The target is the phospholipase ytpA from Pseudomonadota, or possibly one domain of it. The site spans its N-terminal strand and the neighboring helices and loops, which an 81-residue minibinder meets with a helix, a strand and loops of its own.

Target sequence: MNNNYTFYLPKVTPVATLLIVHGMAEHQGRYQPFAQFLANHDIAVLTFDHLGHGQQAYDNGCLGYMGNPNPAELMIDHVMAHAQLIAEKYPDIPHFILGHSMGSFIVRCILQRYGEQFAGAIIMGTSDFNPLVNLFVPVTKNLNHFSTRRTNPVLDKILKQFNNLPFRKEPDLQGFNWLNSDPKQVKAYLDDKLCGFQFTNNGYFALMSLMQAGTNKHWYQQVPRQLPLLFVSGKDDPVGQMGKGIPRIVKRLQQNNFASVSMQQYEAMRHEILLEPNHQQVYDDILAWLTHHIH

Starting binder: MFPFRSSPRERRRRQIRWRLGARLLRQAEGVRVSGSGDDDDDDYVVISYNSNPPDFPYEDESYQRQVNEELDELERRLRRR

Modelled complex:
């Protein structure tokens, strides 16, 4: 099991907690500046590595393998174990959760069953439903069954090409131009041995399952209506359909009696908004939202 | 697709899994990370936790047995109350 986690603890009693759920093929260390910023404002932050991610998975040769029999459920349980750790440490203050990218799909799944355990959720770099996910779930399920721990260069290429399509005329950064508007940040991602790795077929089955369950057009039906939600994304993020997907999600929630749904889209930012050159605005907006919803 | 309306037993099972998962996480030793000092702008500490658990403990039969044993004990106590 990957037990690498990090607390960023205010020296005073924190006013809230935030659990950060990172994205595909990255790790908790990429959130350190954001977590430090929040801790300086009296918010205790927990970061951790997903199953099949981070230094321990690298050292054990299991990057991109999340486990069986149901990797998506194992990933959700791993997140909820960290949420439980927070609740045991700080039982009397509000608990928030933030999910980025794949982590946003995980959070959207979590809110359907466990949303009452949180004071609010931040859904970052998410996607509106794409019907092709319904095709890829059974395909990746069969690949997980017959060829579990093998990487899949075809699926890797499909995802990279799909996400990089809007940026095809730029100098190619190994298909990762969509991550950040600053090429130096994309280079930092590429130079990180714990980033950019291919998932196994097991990992792709987890990802597609989480996307299907987290983004289908009825995903919100069991989410508590009083739960505050913040959607943040770059306007140039292909995962969010280049600024078009997130407004559709938010409108659907507002039409279904959600009490507090907020949205901020950032001009000229791509997928990893916490790492964009103008990230301070994102930090400030998230802090303001958290502060507003702390009771 | 994930179930939206789990049985009471399955919901209790998941809660036990999370408590056992948190117990495993707490076995890790915390190390204070340098750069989180008491200087003017650093009003926080950073504690990194690492452990050497078995690979994929959620797949381990002894872990699954412990989850099932705790669930059975909880259900016995609830029936008595």
């Amino acid at each position: 099991m990957n037990n690498n986690y990090t607390f960023y603890l205010p020296k005073v009693t924190p006013v809230a907690t935030l659990l950060i759920v990172h994205g595909m093929a990255e790790h908790q260390g990429r959130y350190q500046p954001f977590a430090q910023f929040l801790a300086n404002h009296d918010i205790a932050v927990l970061t951790f590595d997903h199953l099949g991610h981070g230094q321990q998975a690298y050292d054990n040769g299991c990057l991109g393998y999340m486990g069986n029999p149901n990797p998506a459920e194992l990933m959700i349980d791993h997140v909820m174990a960290h949420a439980q750790l927070i609740a045991e440490k700080y039982p009397d203050i509000p608990h928030f959760i933030l999910g980025h990218s794949m982590g946003s799909f995980i959070v959207r799944c979590i809110l359907q069953r466990y949303g009452e355990q949180f004071a609010g959720a931040i859904i970052m770099g998410t996607s509106d439903f794409n019907p092709l996910v319904n095709l890829f779930v059974p395909v990746t399920k069969n690949l997980n069954h017959f060829s579990t721990r093998r990487t899949n260069p075809v699926l890797d290429k499909i995802l990279k090409q799909f996400n990089n399509l809007p940026f095809r005329k730029e100098p190619d950064l190994q298909g990762f131009n969509w991550l950040n508007s600053d090429p130096k940040q994309v280079k930092a991602y590429l130079d990180d041995k714990l980033c950019g790795f291919q998932f196994t077929n097991n990992g792709y089955f987890a990802l597609m399952s989480l996307m299907q369950a987290g983004t289908n057009k009825h995903w919100y039906q069991q989410v508590p209506r009083q739960l505050p939600l913040l959607f943040v994304s770059g306007k140039d993020d292909p995962v969010g359909q280049m600024g078009k997907g997130i407004p559709r999600i938010v409108k659907r929630l507002q039409q279904n009696n959600f009490a507090s749904v907020s949205m901020q889209q950032y001009e000229a930012m791509r997928h990893e908004i916490l790492l964009e050159p103008n990230h301070q605005q994102v930090y400030d907006d998230i802090l303001a939202w958290l502060t507003h919803h702390i009771h | 697709m994930f179930p939206f309306r789990s049985s009471p037993r399955e919901r209790r099972r998941r809660q036990i899994r999370w408590r056992l998962g948190a117990r495993l996480l707490r076995q890790a030793e915390g190390v204070r990370v340098s750069g989180s000092g008491d200087d003017d702008d650093d009003d926080y500490v950073v504690i990194s936790y690492n452990s050497n658990p078995p690979d994929f403990p959620y797949e381990d039969e002894s872990y699954q047995r412990q989850v099932n044993e705790e669930l059975d004990e909880l259900e016995r106590r609830l029936r008595r109350r």

Nothing here is measured: the structures are predictions, and every verdict on binding is drawn from them. Each design makes changes to the incumbent, the best binder so far.

Problem: What do W18Y/D40P do? Helix residue W18 hydrogen-bonds to target D77 and lies against M80, Q84 and Y114; loop residue D40 has no lasting contact.

Solution: Predicted affinity rises, and this design becomes the incumbent. Y18 keeps the packing and hydrogen-bonds to target Q117 instead, while binder R17 gains a salt bridge to target E73. P40 stays unengaged, so the smaller aromatic ring is the likelier contributor.

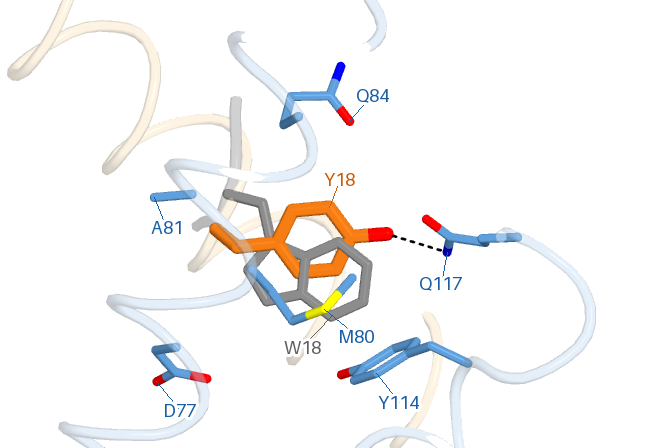
W18Y, with the old side chain gray, the new one orange, and target residues including M80, Y114 and Q117 blue. These views use one predicted model apiece and draw its polar contacts as dashes; the text goes by what most predictions agree on, which may be fewer bonds.

Problem: How does the helix take R14D/Y18N/A22S? R14 touches target R113 and Y114, Y18 covers the M80 patch, and A22 meets target A81 and Q84.

Solution: The changes are predicted to destabilize the complex severely. No reliable binding arrangement emerges; shorter or more polar side chains may cover this surface poorly.

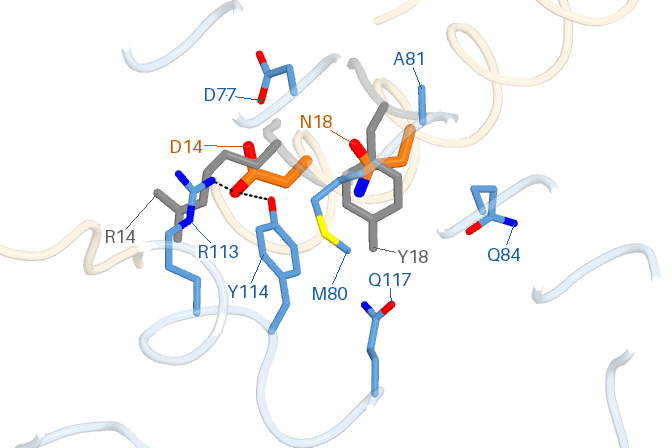
Y18N and R14D near target M80, Q84, R113 and Y114.

Problem: What follows from F4Q/V45M/Y49F? The backbone of loop residue F4 bonds to target Q222. Strand residues V45 and Y49 pair with target L9 and Y5, and also touch K11 and F7, respectively.

Solution: Predicted affinity falls steeply. The binder cannot be placed with confidence, so contacts cannot say which change is responsible.

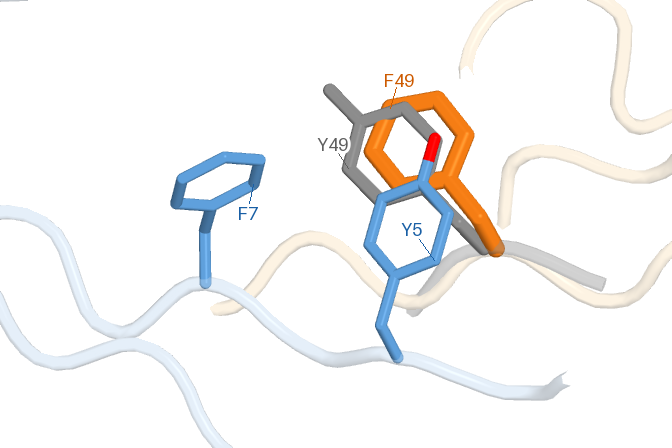
Y49F beside target Y5 and F7.

Problem: What about L25E/F56M? Helix residue L25 nestles among target Y5, A81, H82 and L85, while loop residue F56 rests on target C62 and Y65.

Solution: Strong destabilization is predicted, with no trustworthy geometry. Burying a charge in a largely nonpolar pocket is a plausible cost, though losing the loop's ring may also matter.

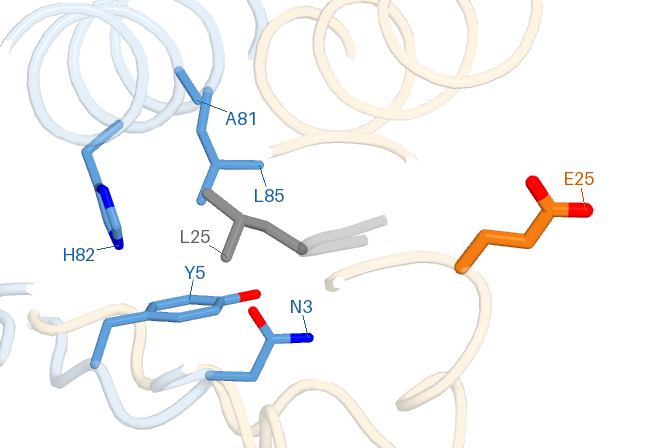
L25E, laid onto the incumbent's pose, among target Y5, A81, H82 and L85.

Problem: How do L25Y/Y58I fare? L25 occupies that same pocket, and loop residue Y58 touches target L51 and H78.

Solution: Predicted affinity falls sharply, and the binder's placement is uncertain. Tyrosine may fit the pocket less well than leucine, and isoleucine cannot offer target H78 a flat ring.

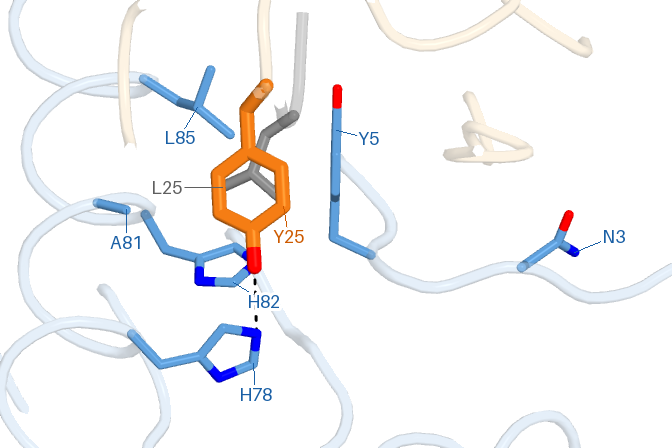
L25Y amid target Y5, H78, H82 and L85.

Problem: What happens in the loop with P53I/D55A? P53 grazes target Q56, and D55 hydrogen-bonds to target N60.

Solution: The pair is predicted to stabilize the complex and is carried forward. I53 makes a backbone hydrogen bond to target Q56, A55 rests against N60, and binder S51 gains a bond to target N4. Replacing proline frees a backbone NH and may let the loop settle.

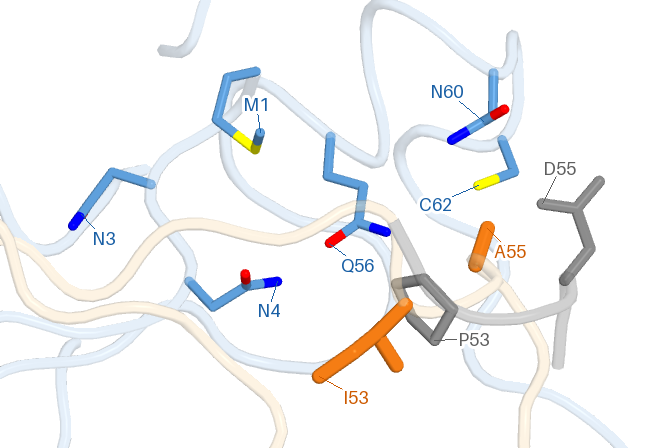
D55A and P53I near target N4, Q56 and N60.

Problem: Where do D39A/S48N/Y49W lead? Loop residue D39 has no regular partner, strand residue S48 hydrogen-bonds to target N3, and Y49 lies across target Y5 and F7.

Solution: There is a large fall in predicted affinity. A39 remains free, N48 bonds to target T6, and W49 holds Y5 but loses F7. The larger ring may suit this strand poorly.

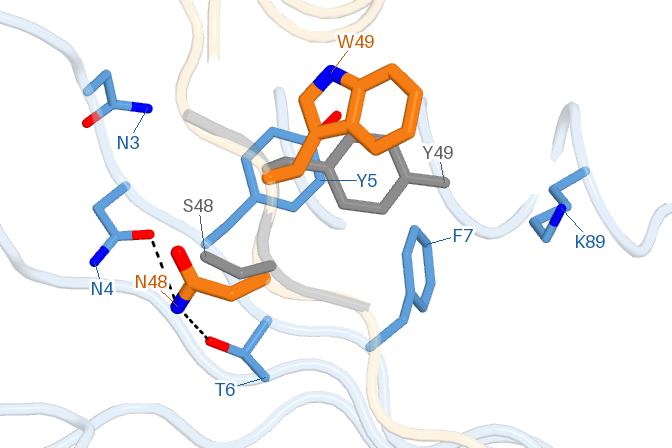
Y49W and S48N along target N3, Y5, T6 and F7.

Problem: What comes of Y18H/I47V/E59N? Y18 sits on target M80, Q84 and Y114; strand residue I47 pairs with target F7 and touches L9; loop residue E59 bonds to target Y65 and N68.

Solution: Predicted affinity falls. H18 bonds to target D77 but leaves Q84 and Q117, V47 loses L9, and N59 disengages. All three are smaller, so lost reach is a reasonable explanation.

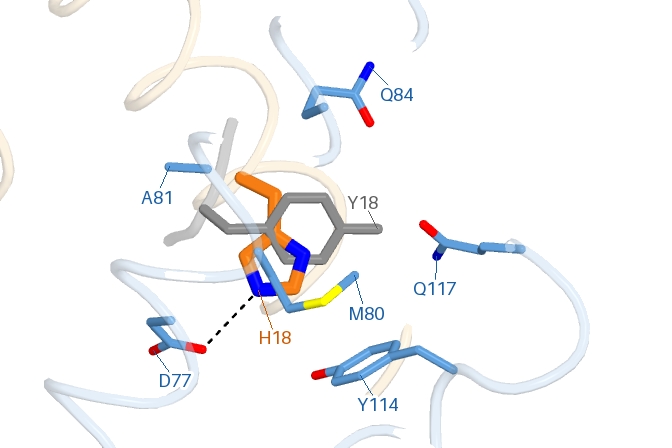
Y18H beside target D77, M80, Q84 and Y114.

Problem: What is the effect of Y44F/I47E/Y58F? Strand residue Y44 meets target Q36, A39 and N40, I47 touches target L9, and Y58 hydrogen-bonds to target H78.

Solution: These changes are predicted to destabilize the complex. F44 and E47 keep their partners, but F58 loses the H78 bond and target L51 while gaining D77. The missing hydroxyl may matter, as may the strand's new charge.

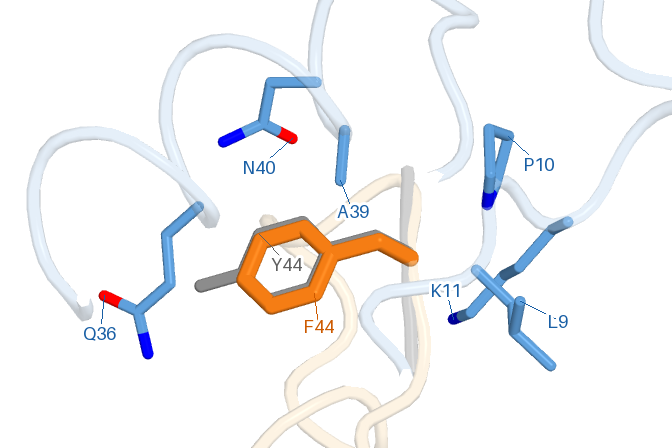
Y44F against target Q36, A39 and N40.

Problem: How does the strand respond to V45I/S48E? V45 pairs with target L9 and touches K11; S48 bonds to target N3.

Solution: Predicted affinity is essentially unchanged, and the incumbent stays. I45 reproduces valine's contacts, and E48 leans on target N3, suggesting some tolerance at both positions.

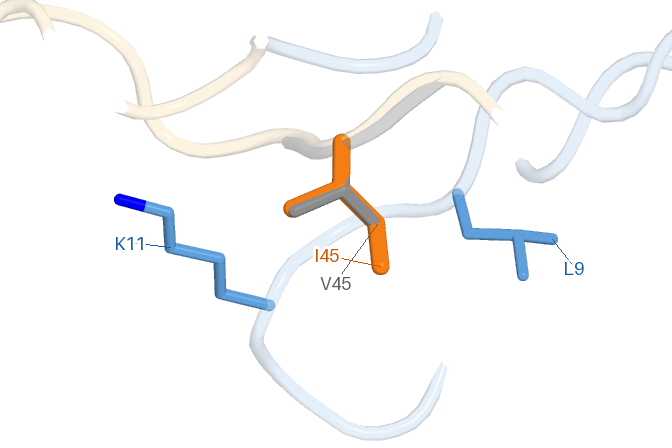
V45I next to target L9 and K11.

Problem: What should we expect from L25S/I47F? L25 fills the pocket between target Y5, A81, H82 and L85, and I47 adjoins target F7 and L9.

Solution: The modelled complex is greatly destabilized. F47 preserves its contacts, whereas S25 loses target A81 and H82. Serine probably leaves the pocket underfilled.

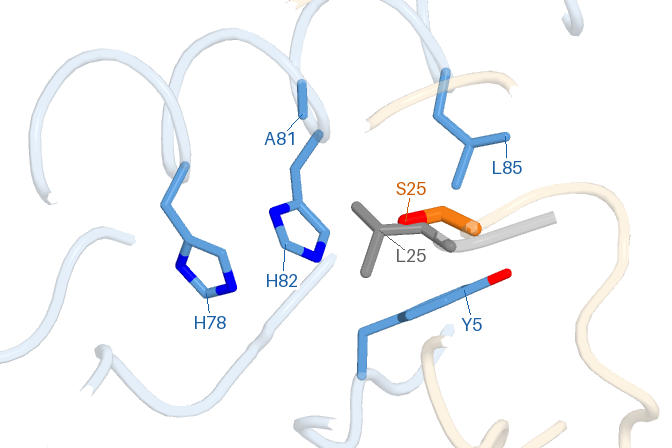
L25S facing target Y5, A81, H82 and L85.

Problem: What do R11Q/S48K/S51G bring? Helix residue R11 has no persistent contact, S48 bonds to target N3, and strand residue S51 bonds to target N2 and N4.

Solution: Predicted affinity rises, giving a new incumbent. Q11 stays uninvolved, K48 lies against target N3, and G51 retains the backbone bonds. Binder I53 and A55 gain packing with target N4 and Q56. Glycine may ease the entry into the loop, but its effect is not isolated.

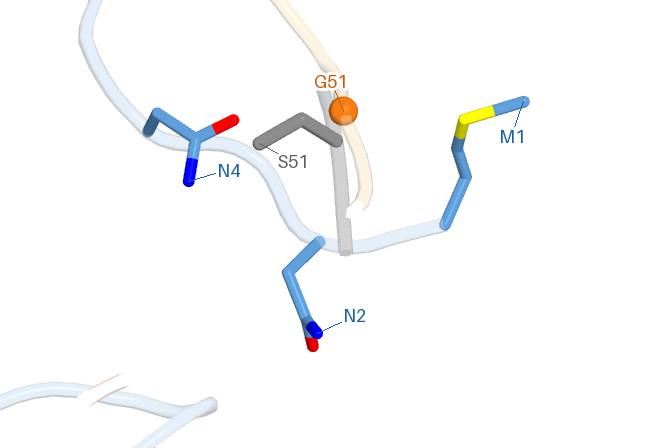
S51G near target M1, N2 and N4.

Problem: And Y49A/N50Y? On the strand, Y49 covers target Y5 and F7, while N50 lies along target M1 to N3 and hydrogen-bonds to N3.

Solution: Predicted affinity falls a long way. A49 keeps its backbone pairing but loses target F7; Y50 keeps its packing but loses the N3 bond. Backbone pairing apparently needs side-chain support.

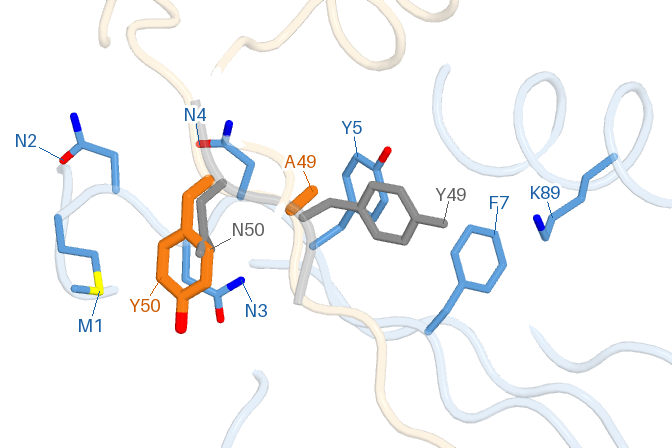
Y49A and N50Y along target M1, N3, Y5 and F7.

Problem: How do G21L/I53P compare? Helix residue G21 only brushes target A81, while I53 touches target N4 and bonds through its backbone to Q56.

Solution: The prediction is a destabilized complex. L21 now presses on target A81, but P53 loses both interactions. This fits the earlier inference about proline, although L21 could contribute.

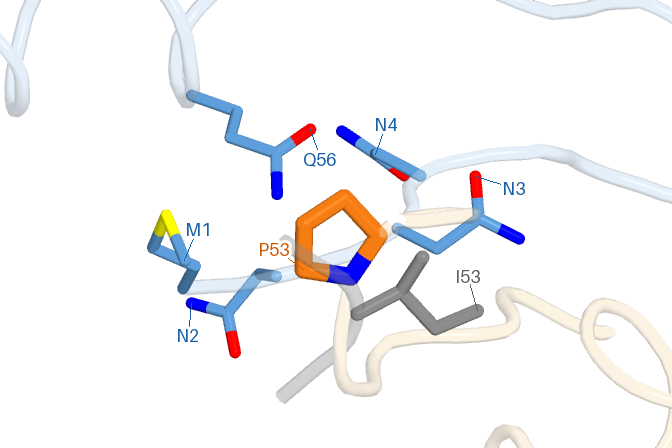
I53P beside target N4 and Q56.

Problem: What results from V46I/I47E/Y58F? Strand residues V46 and I47 meet target Y8 and F7; Y58 touches target L51 and bonds to H78.

Solution: Predicted affinity falls. I46 adds target Q36 and E47 touches L9, but F58 again gives up L51 and the H78 bond. Since I47E and Y58F appear together both times, their costs cannot be separated.

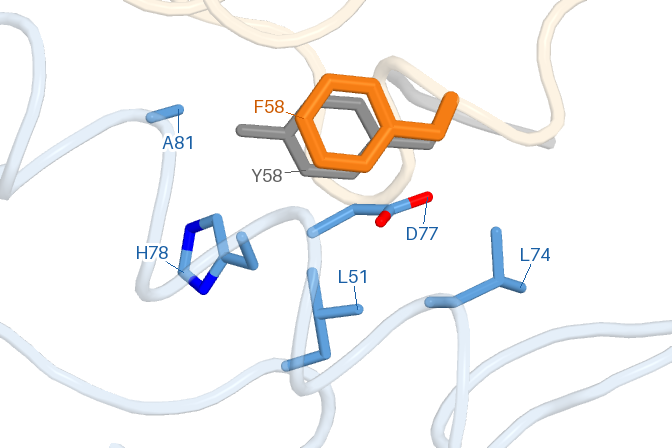
Y58F among target L51, D77 and H78.

The best design overall carries R11Q/W18Y/D40P/S48K/S51G/P53I/D55A. Its interface is confidently modelled, and its predicted affinity is far above that of the starting binder.

Final binder: MFPFRSSPREQRRRQIRYRLGARLLRQAEGVRVSGSGDDPDDDYVVIKYNGNIPAFPYEDESYQRQVNEELDELERRLRRR

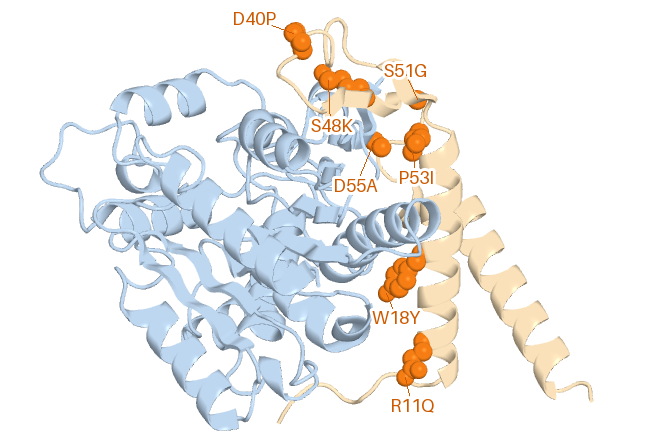
The whole final complex, with the target pale blue, the binder pale orange and the changed side chains as orange spheres.

What, then, does this target want? The predictions favor a binder strand, spanning positions 45 to 51, that pairs with the target's N-terminal strand and lays Y49 across target Y5 and F7. On the binder's helix they favor a medium-sized aliphatic side chain, L25, in the pocket by target A81, H82 and L85, and Y18 against target M80 and Y114. Toward and within the following loop, they favor G51, I53 and A55, then Y58 bonding to target H78 and E59 reaching target Y65.

Binder positions 45 and 48 seem to allow some variation. The predictions disfavor designs with charged, small polar or aromatic residues at 25, replacements for Y49 or Y58, proline at 53, or shortened side chains at 18, 47 and 59. Because every design combines changes, these preferences are inferences, firmest where several substitutions agree, as at 25 and 49.